# Shaping a minibinder for an IrrE N-terminal-like protein

A histidine set among leucines and aromatic rings distinguishes this largely helical site. The target is an IrrE N-terminal-like domain-containing protein from Chloroflexota, possibly a single domain of it, and the binder has 69 residues and three helices. Every structure here is computed, and every outcome is inferred from those models rather than measured.

Target sequence: MTREQFIQRKIKTWQKILQLNDWTITFELQDLDEMEQGITWRFTERTAHIAFSNHTTRDRLEKDIAHELSHLILAKFDRYVEDWVWPRLTKKEKQTYGETHNKLLNEVIDHYLNVVRAMES

Starting binder: MKKDIKEIVFKNIKGYNPEAAKVMLKVYKFFDDNPEKAPDDDEDREQLRKFIKILIKILEFIIEYLEKQ

Predicted complex (target, then binder):
Amino acid sequence: MTREQFIQRKIKTWQKILQLNDWTITFELQDLDEMEQGITWRFTERTAHIAFSNHTTRDRLEKDIAHELSHLILAKFDRYVEDWVWPRLTKKEKQTYGETHNKLLNEVIDHYLNVVRAMES
Amino acid sequence: MKKDIKEIVFKNIKGYNPEAAKVMLKVYKFFDDNPEKAPDDDEDREQLRKFIKILIKILEFIIEYLEKQ
Repeated sequence: MTREQFIQRKIKTWQKILQLNDWTITFELQDLDEMEQGITWRFTERTAHIAFSNHTTRDRLEKDIAHELSHLILAKFDRYVEDWVWPRLTKKEKQTYGETHNKLLNEVIDHYLNVVRAMES
Repeated sequence: MKKDIKEIVFKNIKGYNPEAAKVMLKVYKFFDDNPEKAPDDDEDREQLRKFIKILIKILEFIIEYLEKQ
């Protein structure tokens, strides 16, 4: 099984587990460090694109796939935050959220996925 | 078999200000308290509610951890 075939299979698996079957997900392999991997998306079209590293183990790669896909669950929440929550935050709270949210979210996603994996075993 | 998430230690968040995590918690709790203000796709809303409830619990554990540093 090629690295690309592995990624495609695991994307389909995790799309089902995370209930993202209405998303169209593409990917590319690049000469990246693991920290440089990322996902971009267009919520209205339900399309997403992921850049994956050539250099991680397959076990690590599967964890990275699940991690990146979990951001799509929150894509609708990000719109909700902008429309309904953001106007209710103080200027200081907005600054704090903007500066820290991504790092905390990445840790929270990893712990969420640990729970999901335990349920799927 | 579920992991007990109450005992998870978040080493990569060591040194974070707990007030930052409390702002994030406020944002997620606003949704949990007011889910009807989300867009009207009922299936997506219910999926998001379940997910947000788990994130709230994780954030509460993060805040407890940060306050003990």

Each variant modifies the running best and is compared with it. Replaced residues are always the binder's.

## Variant 1

Q: What follows from glutamine in place of Asn12, glutamate in place of Ala20 and isoleucine in place of Leu59? The originals touch target Glu107, Thr100 and Val108, respectively.

A: The variant ranks lower and is dropped. It cannot be placed reliably on the target, and no single replacement can be blamed.

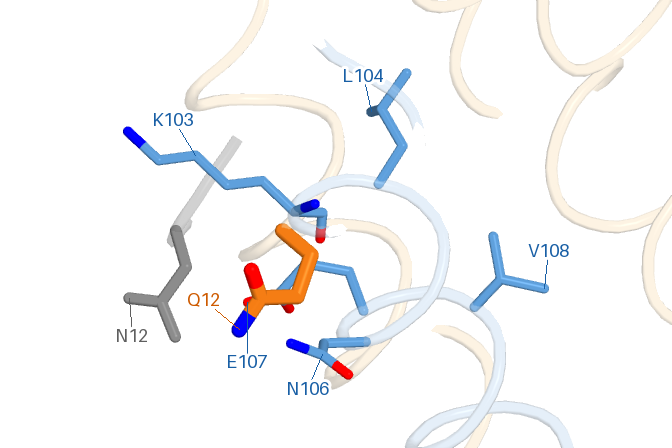
Glutamine in place of Asn12, overlaid on the earlier pose near target Glu107, with the old side chain gray, the new orange and target residues blue. The close-ups each come from a single predicted structure, whose polar contacts are dashed; the text follows the consensus of the predictions, so the two can differ.

## Variant 2

Q: In helix 3, Gln47 hydrogen-bonds to the backbone of target Leu18 and Gln19. How does arginine in its place fare?

A: It ranks far higher and becomes the running best. Arginine keeps the bond to Gln19, lies against target Leu20 and Ile73, and forms a salt bridge with target Asp22. Its long stem and charged tip probably suit this partly greasy, partly polar spot.

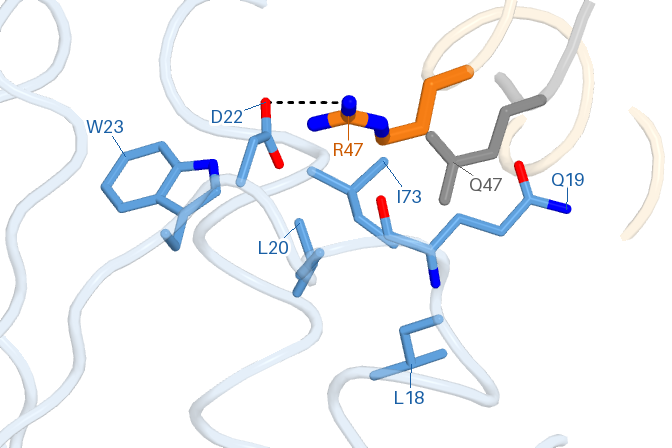
Arginine in place of Gln47, with target Gln19, Leu20, Asp22 and Ile73.

## Variant 3

Q: What about phenylalanine in place of Tyr28, isoleucine in place of Phe31 and methionine in place of Phe51? Tyr28 hydrogen-bonds to target His101, Phe31 meets target Phe77 and Tyr80, and Phe51 touches target Ser70, Ile73, Leu74 and Tyr112.

A: The ranking holds about level, and the running best stays. Phe28 gives up the hydrogen bond but reaches target Leu105, while the other two keep most contacts. Gains and losses may cancel.

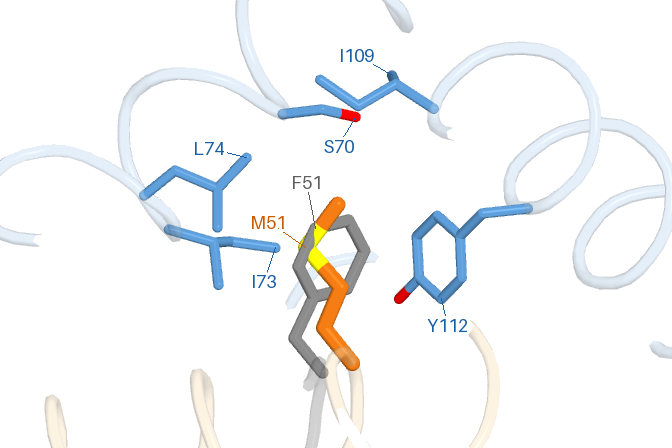
Methionine in place of Phe51, with target Ile73, Leu74 and Tyr112.

## Variant 4

Q: Lys37, in a loop, rests against target Tyr80 and Trp84. What does isoleucine in its place do?

A: It is expected to reduce affinity and is not kept. Isoleucine touches the same rings, so the contacts leave the decline unexplained.

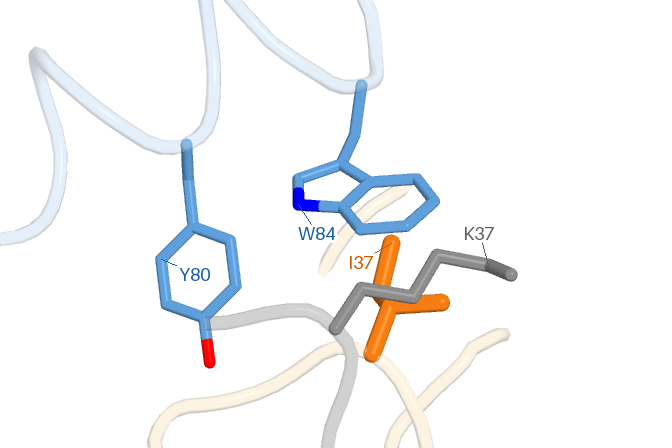
Isoleucine in place of Lys37, with target Tyr80 and Trp84.

## Variant 5

Q: What happens with methionine in place of Phe51 alone, where the ring meets target Ser70, Ile73, Leu74 and Tyr112?

A: The modelled interaction gets stronger, making this the running best. Methionine keeps all but Ser70, and binder Ile54, Leu55 and Ile58 gain contacts. A flexible side chain may let helix 3 settle better. The other replacements in variant 3 presumably offset this benefit.

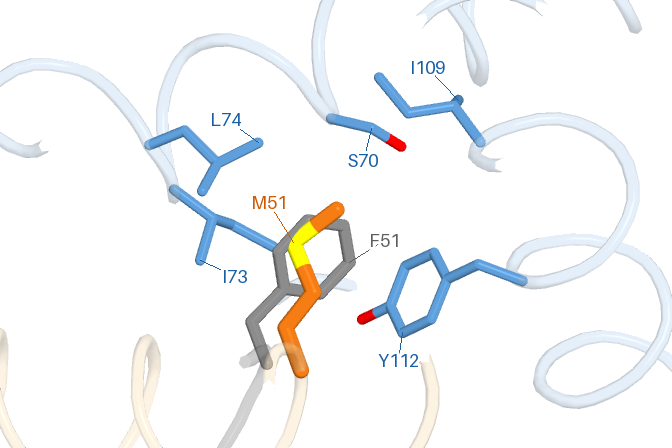
Methionine in place of Phe51, with target Ser70, Ile73, Leu74 and Tyr112.

## Variant 6

Q: How do glycine in place of Tyr28, asparagine in place of Arg47 and methionine in place of Leu55 fare? The originals contact target Phe77 and His101, Gln19, and Tyr112, respectively.

A: The variant ranks far lower and is discarded, with its position on the target uncertain. Losing a ring and shortening the arginine could both contribute, and glycine also tends to destabilize helices.

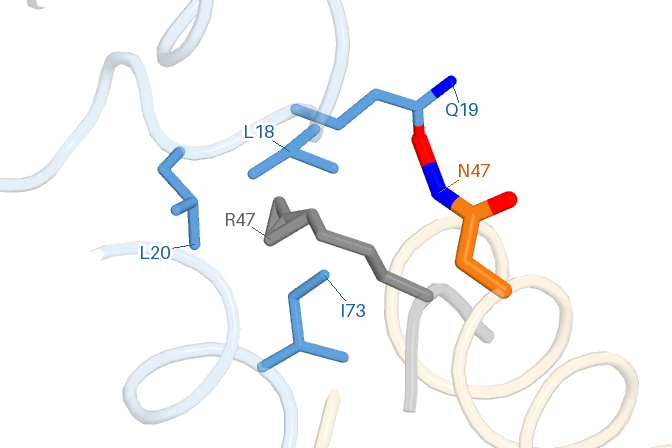
Asparagine in place of Arg47, with target Gln19, Leu20 and Ile73.

## Variant 7

Q: Ala20, in helix 2, sits against target Thr100. What comes of tyrosine in its place?

A: This is predicted to diminish binding sharply, so alanine stays. Tyrosine adds contact with target Thr96, but binder Met24 loses target His101 and Leu105. The bulky ring probably nudges the helix out of position.

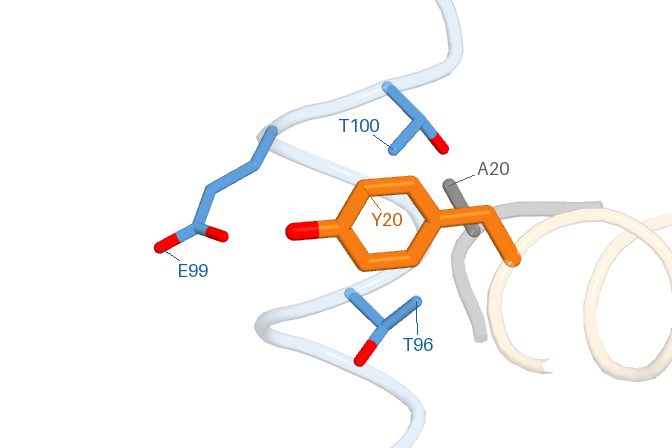
Tyrosine in place of Ala20, with target Thr96 and Thr100.

## Variant 8

Q: What about aspartate in place of Pro39, lysine in place of Glu43 and isoleucine in place of Leu55? Pro39 grazes target Lys76, Glu43 has no lasting partner, and Leu55 meets target Tyr112.

A: The trio ranks higher and is carried into the running best. Asp39 forms a salt bridge with Lys76, Ile55 shifts to target Val108, and Lys43 stays unengaged. The new charge pair plausibly helps, though its share cannot be separated.

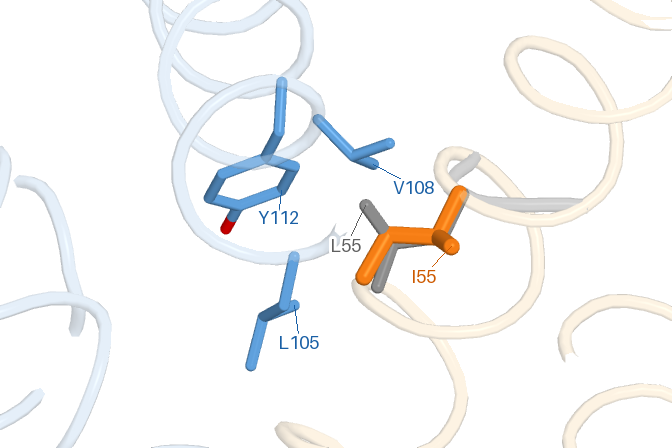
Isoleucine in place of Leu55, with target Val108 and Tyr112.

## Variant 9

Q: What results from serine in place of Ala20, phenylalanine in place of Tyr28 and proline in place of Ala38? The originals touch target Thr100, Phe77 and His101, and Tyr80, respectively.

A: The modelled interaction gets much weaker, and none is kept. Ser20 retains Thr100, but Phe28 loses His101 and Pro38 leaves Tyr80. Binder Lys37 also loses its backbone hydrogen bond to target Trp84, perhaps because proline reshapes the loop.

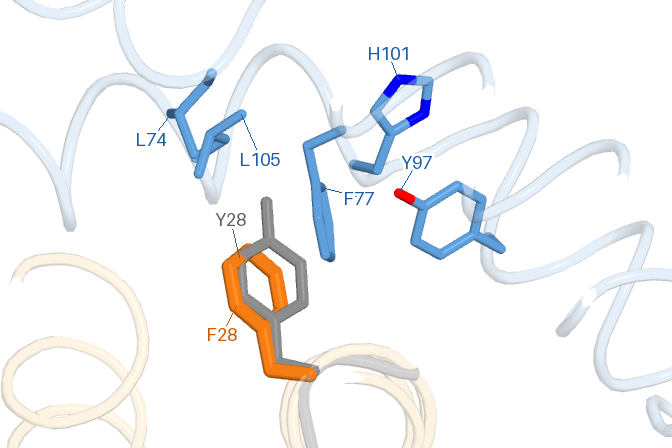
Phenylalanine in place of Tyr28, with target Phe77 and His101.

## Variant 10

Q: How do phenylalanine in place of Tyr28, isoleucine in place of Phe31 and glycine in place of Asp42 fare? Tyr28 bonds to target His101, Phe31 meets target Phe77 and Tyr80, and Asp42 has no regular partner.

A: They are expected to reduce affinity and are set aside. Phe28 reaches target Leu105 and Ile31 target Val85, but the His101 bond disappears. That loss, or glycine loosening helix 3, could be responsible.

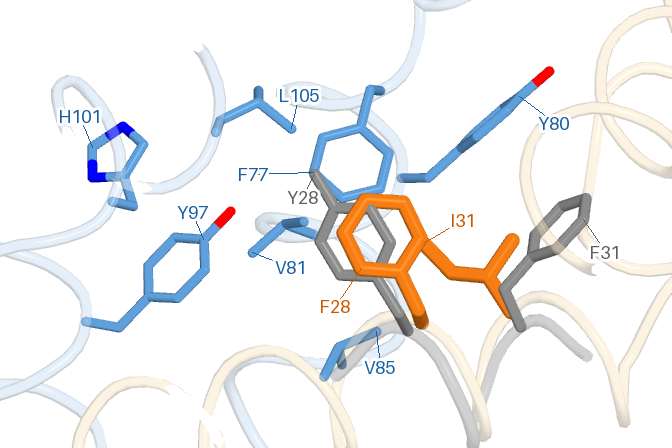
Isoleucine in place of Phe31 and phenylalanine in place of Tyr28, with target Phe77, Tyr80 and His101.

## Variant 11

Q: Asp4, near the binder's N-terminus, makes no consistent target contact. What does leucine in its place do?

A: The ranking barely moves, so aspartate remains. Leucine reaches target Ala118, a contact that may be too peripheral to matter.

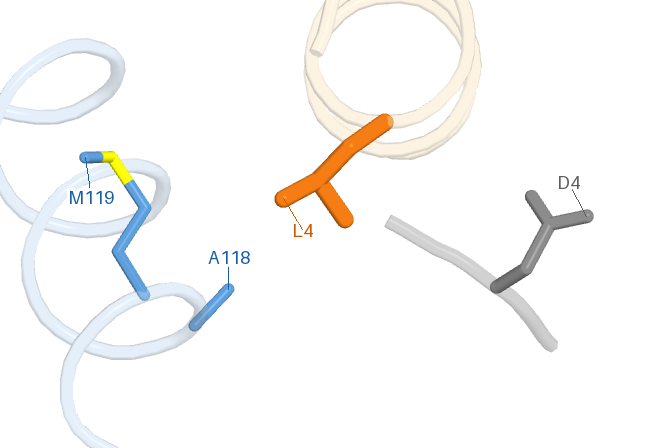
Leucine in place of Asp4, near target Ala118 and Met119, with the old binder overlaid on the new pose.

## Variant 12

Q: Met24, in helix 2, nestles against target His101, Leu104 and Leu105. What follows from leucine in its place?

A: The variant ranks lower and is dropped. Leucine keeps Leu104 and gains target Tyr97, but loses the other two. Methionine's longer, unbranched chain probably fits this recess better.

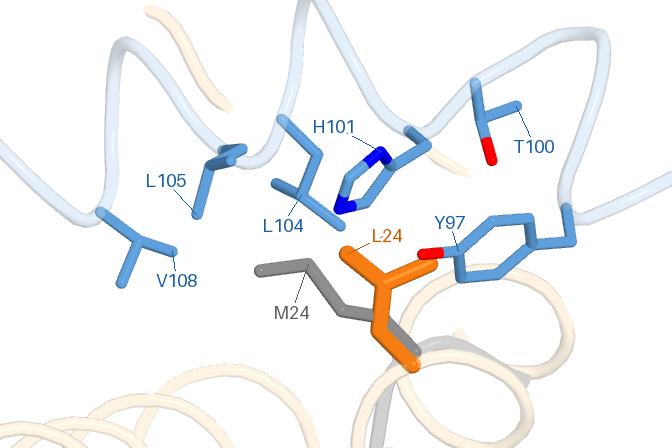
Leucine in place of Met24, with target Tyr97, His101, Leu104 and Leu105.

## Variant 13

Q: Arg47 bonds to the backbone of target Gln19 and lies against target Leu20 and Ile73. How does phenylalanine in its place fare?

A: It is predicted to diminish binding, so arginine stays. The ring touches target Leu18, Gln19 and Ile73 but cannot make the hydrogen bond. Greasy contact alone seems a poor substitute here.

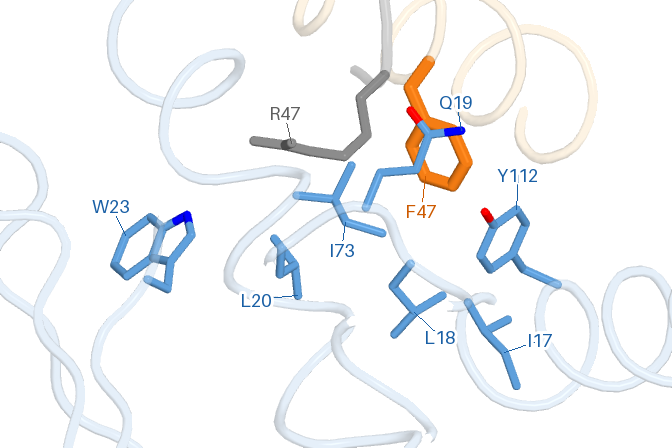
Phenylalanine in place of Arg47, with target Leu18, Gln19 and Ile73.

## Variant 14

Q: Ile5, in helix 1, has no persistent target partner. What about valine in its place?

A: Predicted binding is essentially unchanged, as is the running best. Valine brushes target Asn114, apparently to little effect.

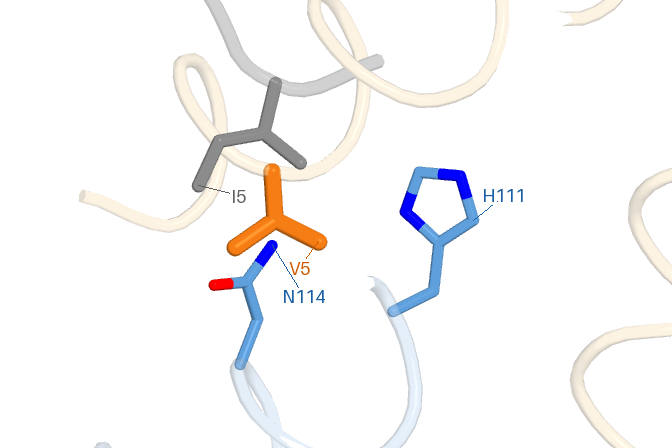
Valine in place of Ile5, with target His111 and Asn114.

## Variant 15

Q: Phe31, in helix 2, lies against target Phe77 and Tyr80. What does tryptophan in its place do?

A: It ranks about the same and is not adopted. The larger ring meets the same partners, suggesting room for bulk but little reward.

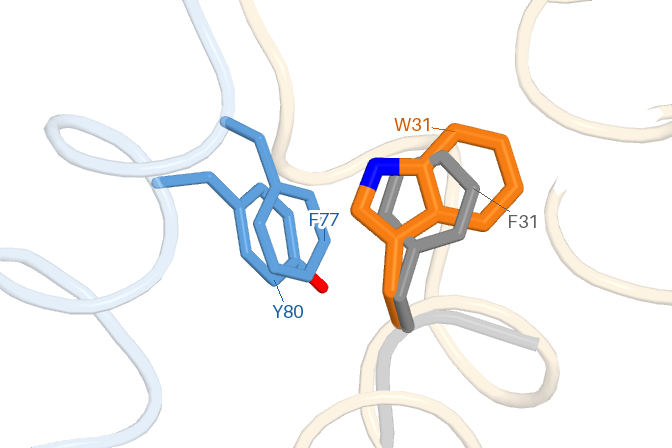
Tryptophan in place of Phe31, with target Phe77 and Tyr80.

## Variant 16

Q: Asp44, in helix 3, pairs with target Arg46 but sits near the like-charged target Asp22. What comes of glutamine in its place?

A: The modelled interaction holds steady, and aspartate remains. Glutamine touches target Phe43 and hydrogen-bonds to the backbone of target Leu72 and Ile73. These gains, with less repulsion, may balance the lost salt bridge.

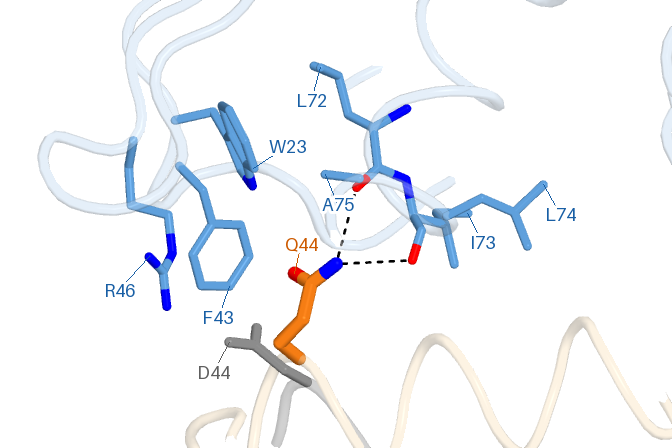
Glutamine in place of Asp44, with target Phe43, Arg46, Leu72 and Ile73.

## Variant 17

Q: What about arginine in place of Ala21, glutamine in place of Lys26 and methionine in place of Phe31? Ala21 skims target Leu104, Lys26 forms a salt bridge with target Glu93, and Phe31 meets target Phe77 and Tyr80.

A: The variant ranks far lower and is discarded. No dependable binding geometry emerges. Removing the charge pair may contribute, but all three replacements alter helix 2 at once.

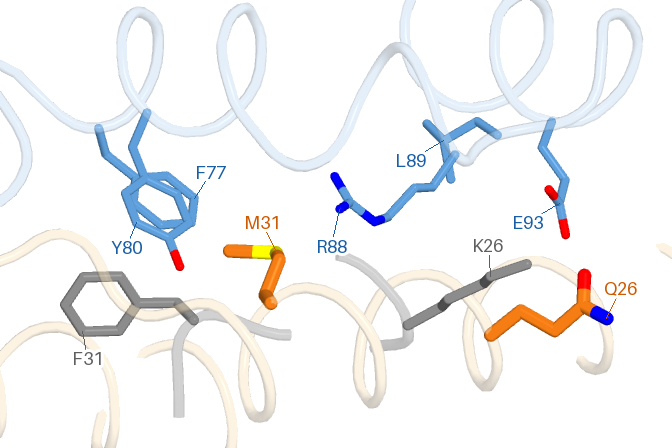
Glutamine in place of Lys26 and methionine in place of Phe31, overlaid on the earlier pose near target Phe77, Tyr80 and Glu93.

## Variant 18

Q: What follows from proline in place of Asn12, alanine in place of Asp44 and lysine in place of Ile55? Asn12 grazes target Glu107, Asp44 pairs with target Arg46, and Ile55 touches target Val108.

A: Together they are expected to reduce affinity greatly, and none is kept. The model cannot settle on an arrangement. Proline in a helix, a lost salt bridge and a charge facing greasy residues are all possible causes.

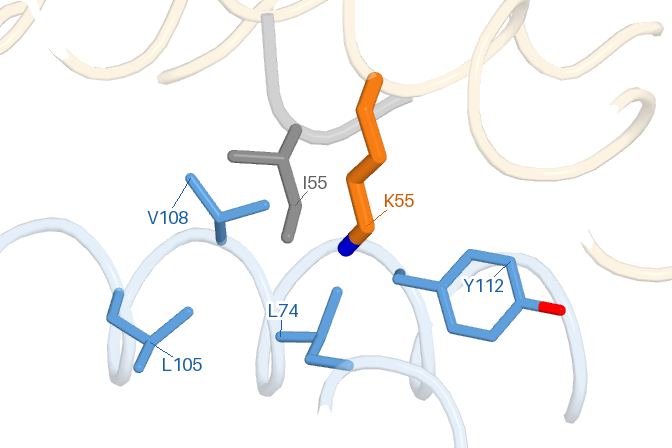
Lysine in place of Ile55, with target Leu74, Val108 and Tyr112.

## The overall best

Variant 8 is the overall best, ranking far higher than the start, with a confidently predicted interface. It carries arginine in place of Gln47, methionine in place of Phe51, aspartate in place of Pro39, lysine in place of Glu43 and isoleucine in place of Leu55.

Final binder: MKKDIKEIVFKNIKGYNPEAAKVMLKVYKFFDDNPEKADDDDKDRERLRKMIKIIIKILEFIIEYLEKQ

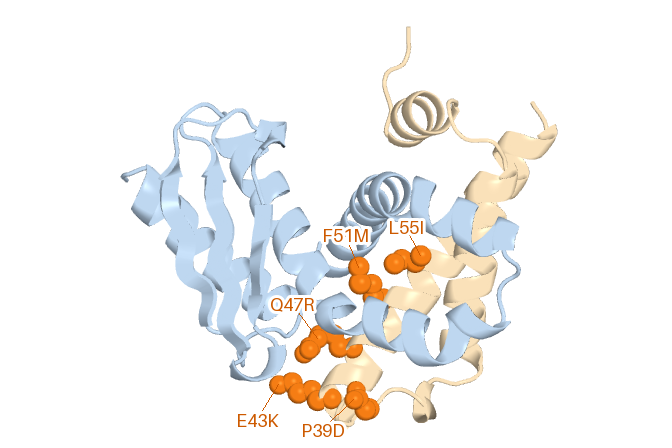
The final complex, with the target pale blue, the binder pale orange and side chains that differ from the start as orange spheres.

## What this target wants

The predictions favor hydrophobic faces on binder helices 2 and 3. On helix 2, that means small Ala20 against target Thr100, Met24 reaching target His101 and Leu105, and Val27, Phe30 and Phe31 covering the patch around target Phe77 and Tyr80. Tyr28, hydrogen-bonded to His101, looks worth keeping, though it is never replaced alone. On helix 3, flexible Met51 is favored against target Ile73, Leu74 and Tyr112, with isoleucines at 54, 55 and 58 extending the contact.

Around this core, the models favor Arg47, which combines packing with a bond to the target's Gln19 backbone. The best design also pairs binder Lys26 with target Glu93, and an acidic stretch starting at binder Asp39 with target Lys76 and Arg46.

The predictions argue against a bulky ring at binder position 20, leucine at 24, isoleucine at 37 and phenylalanine at 47. More tentatively, they discourage new glycines or prolines and a charge at 55.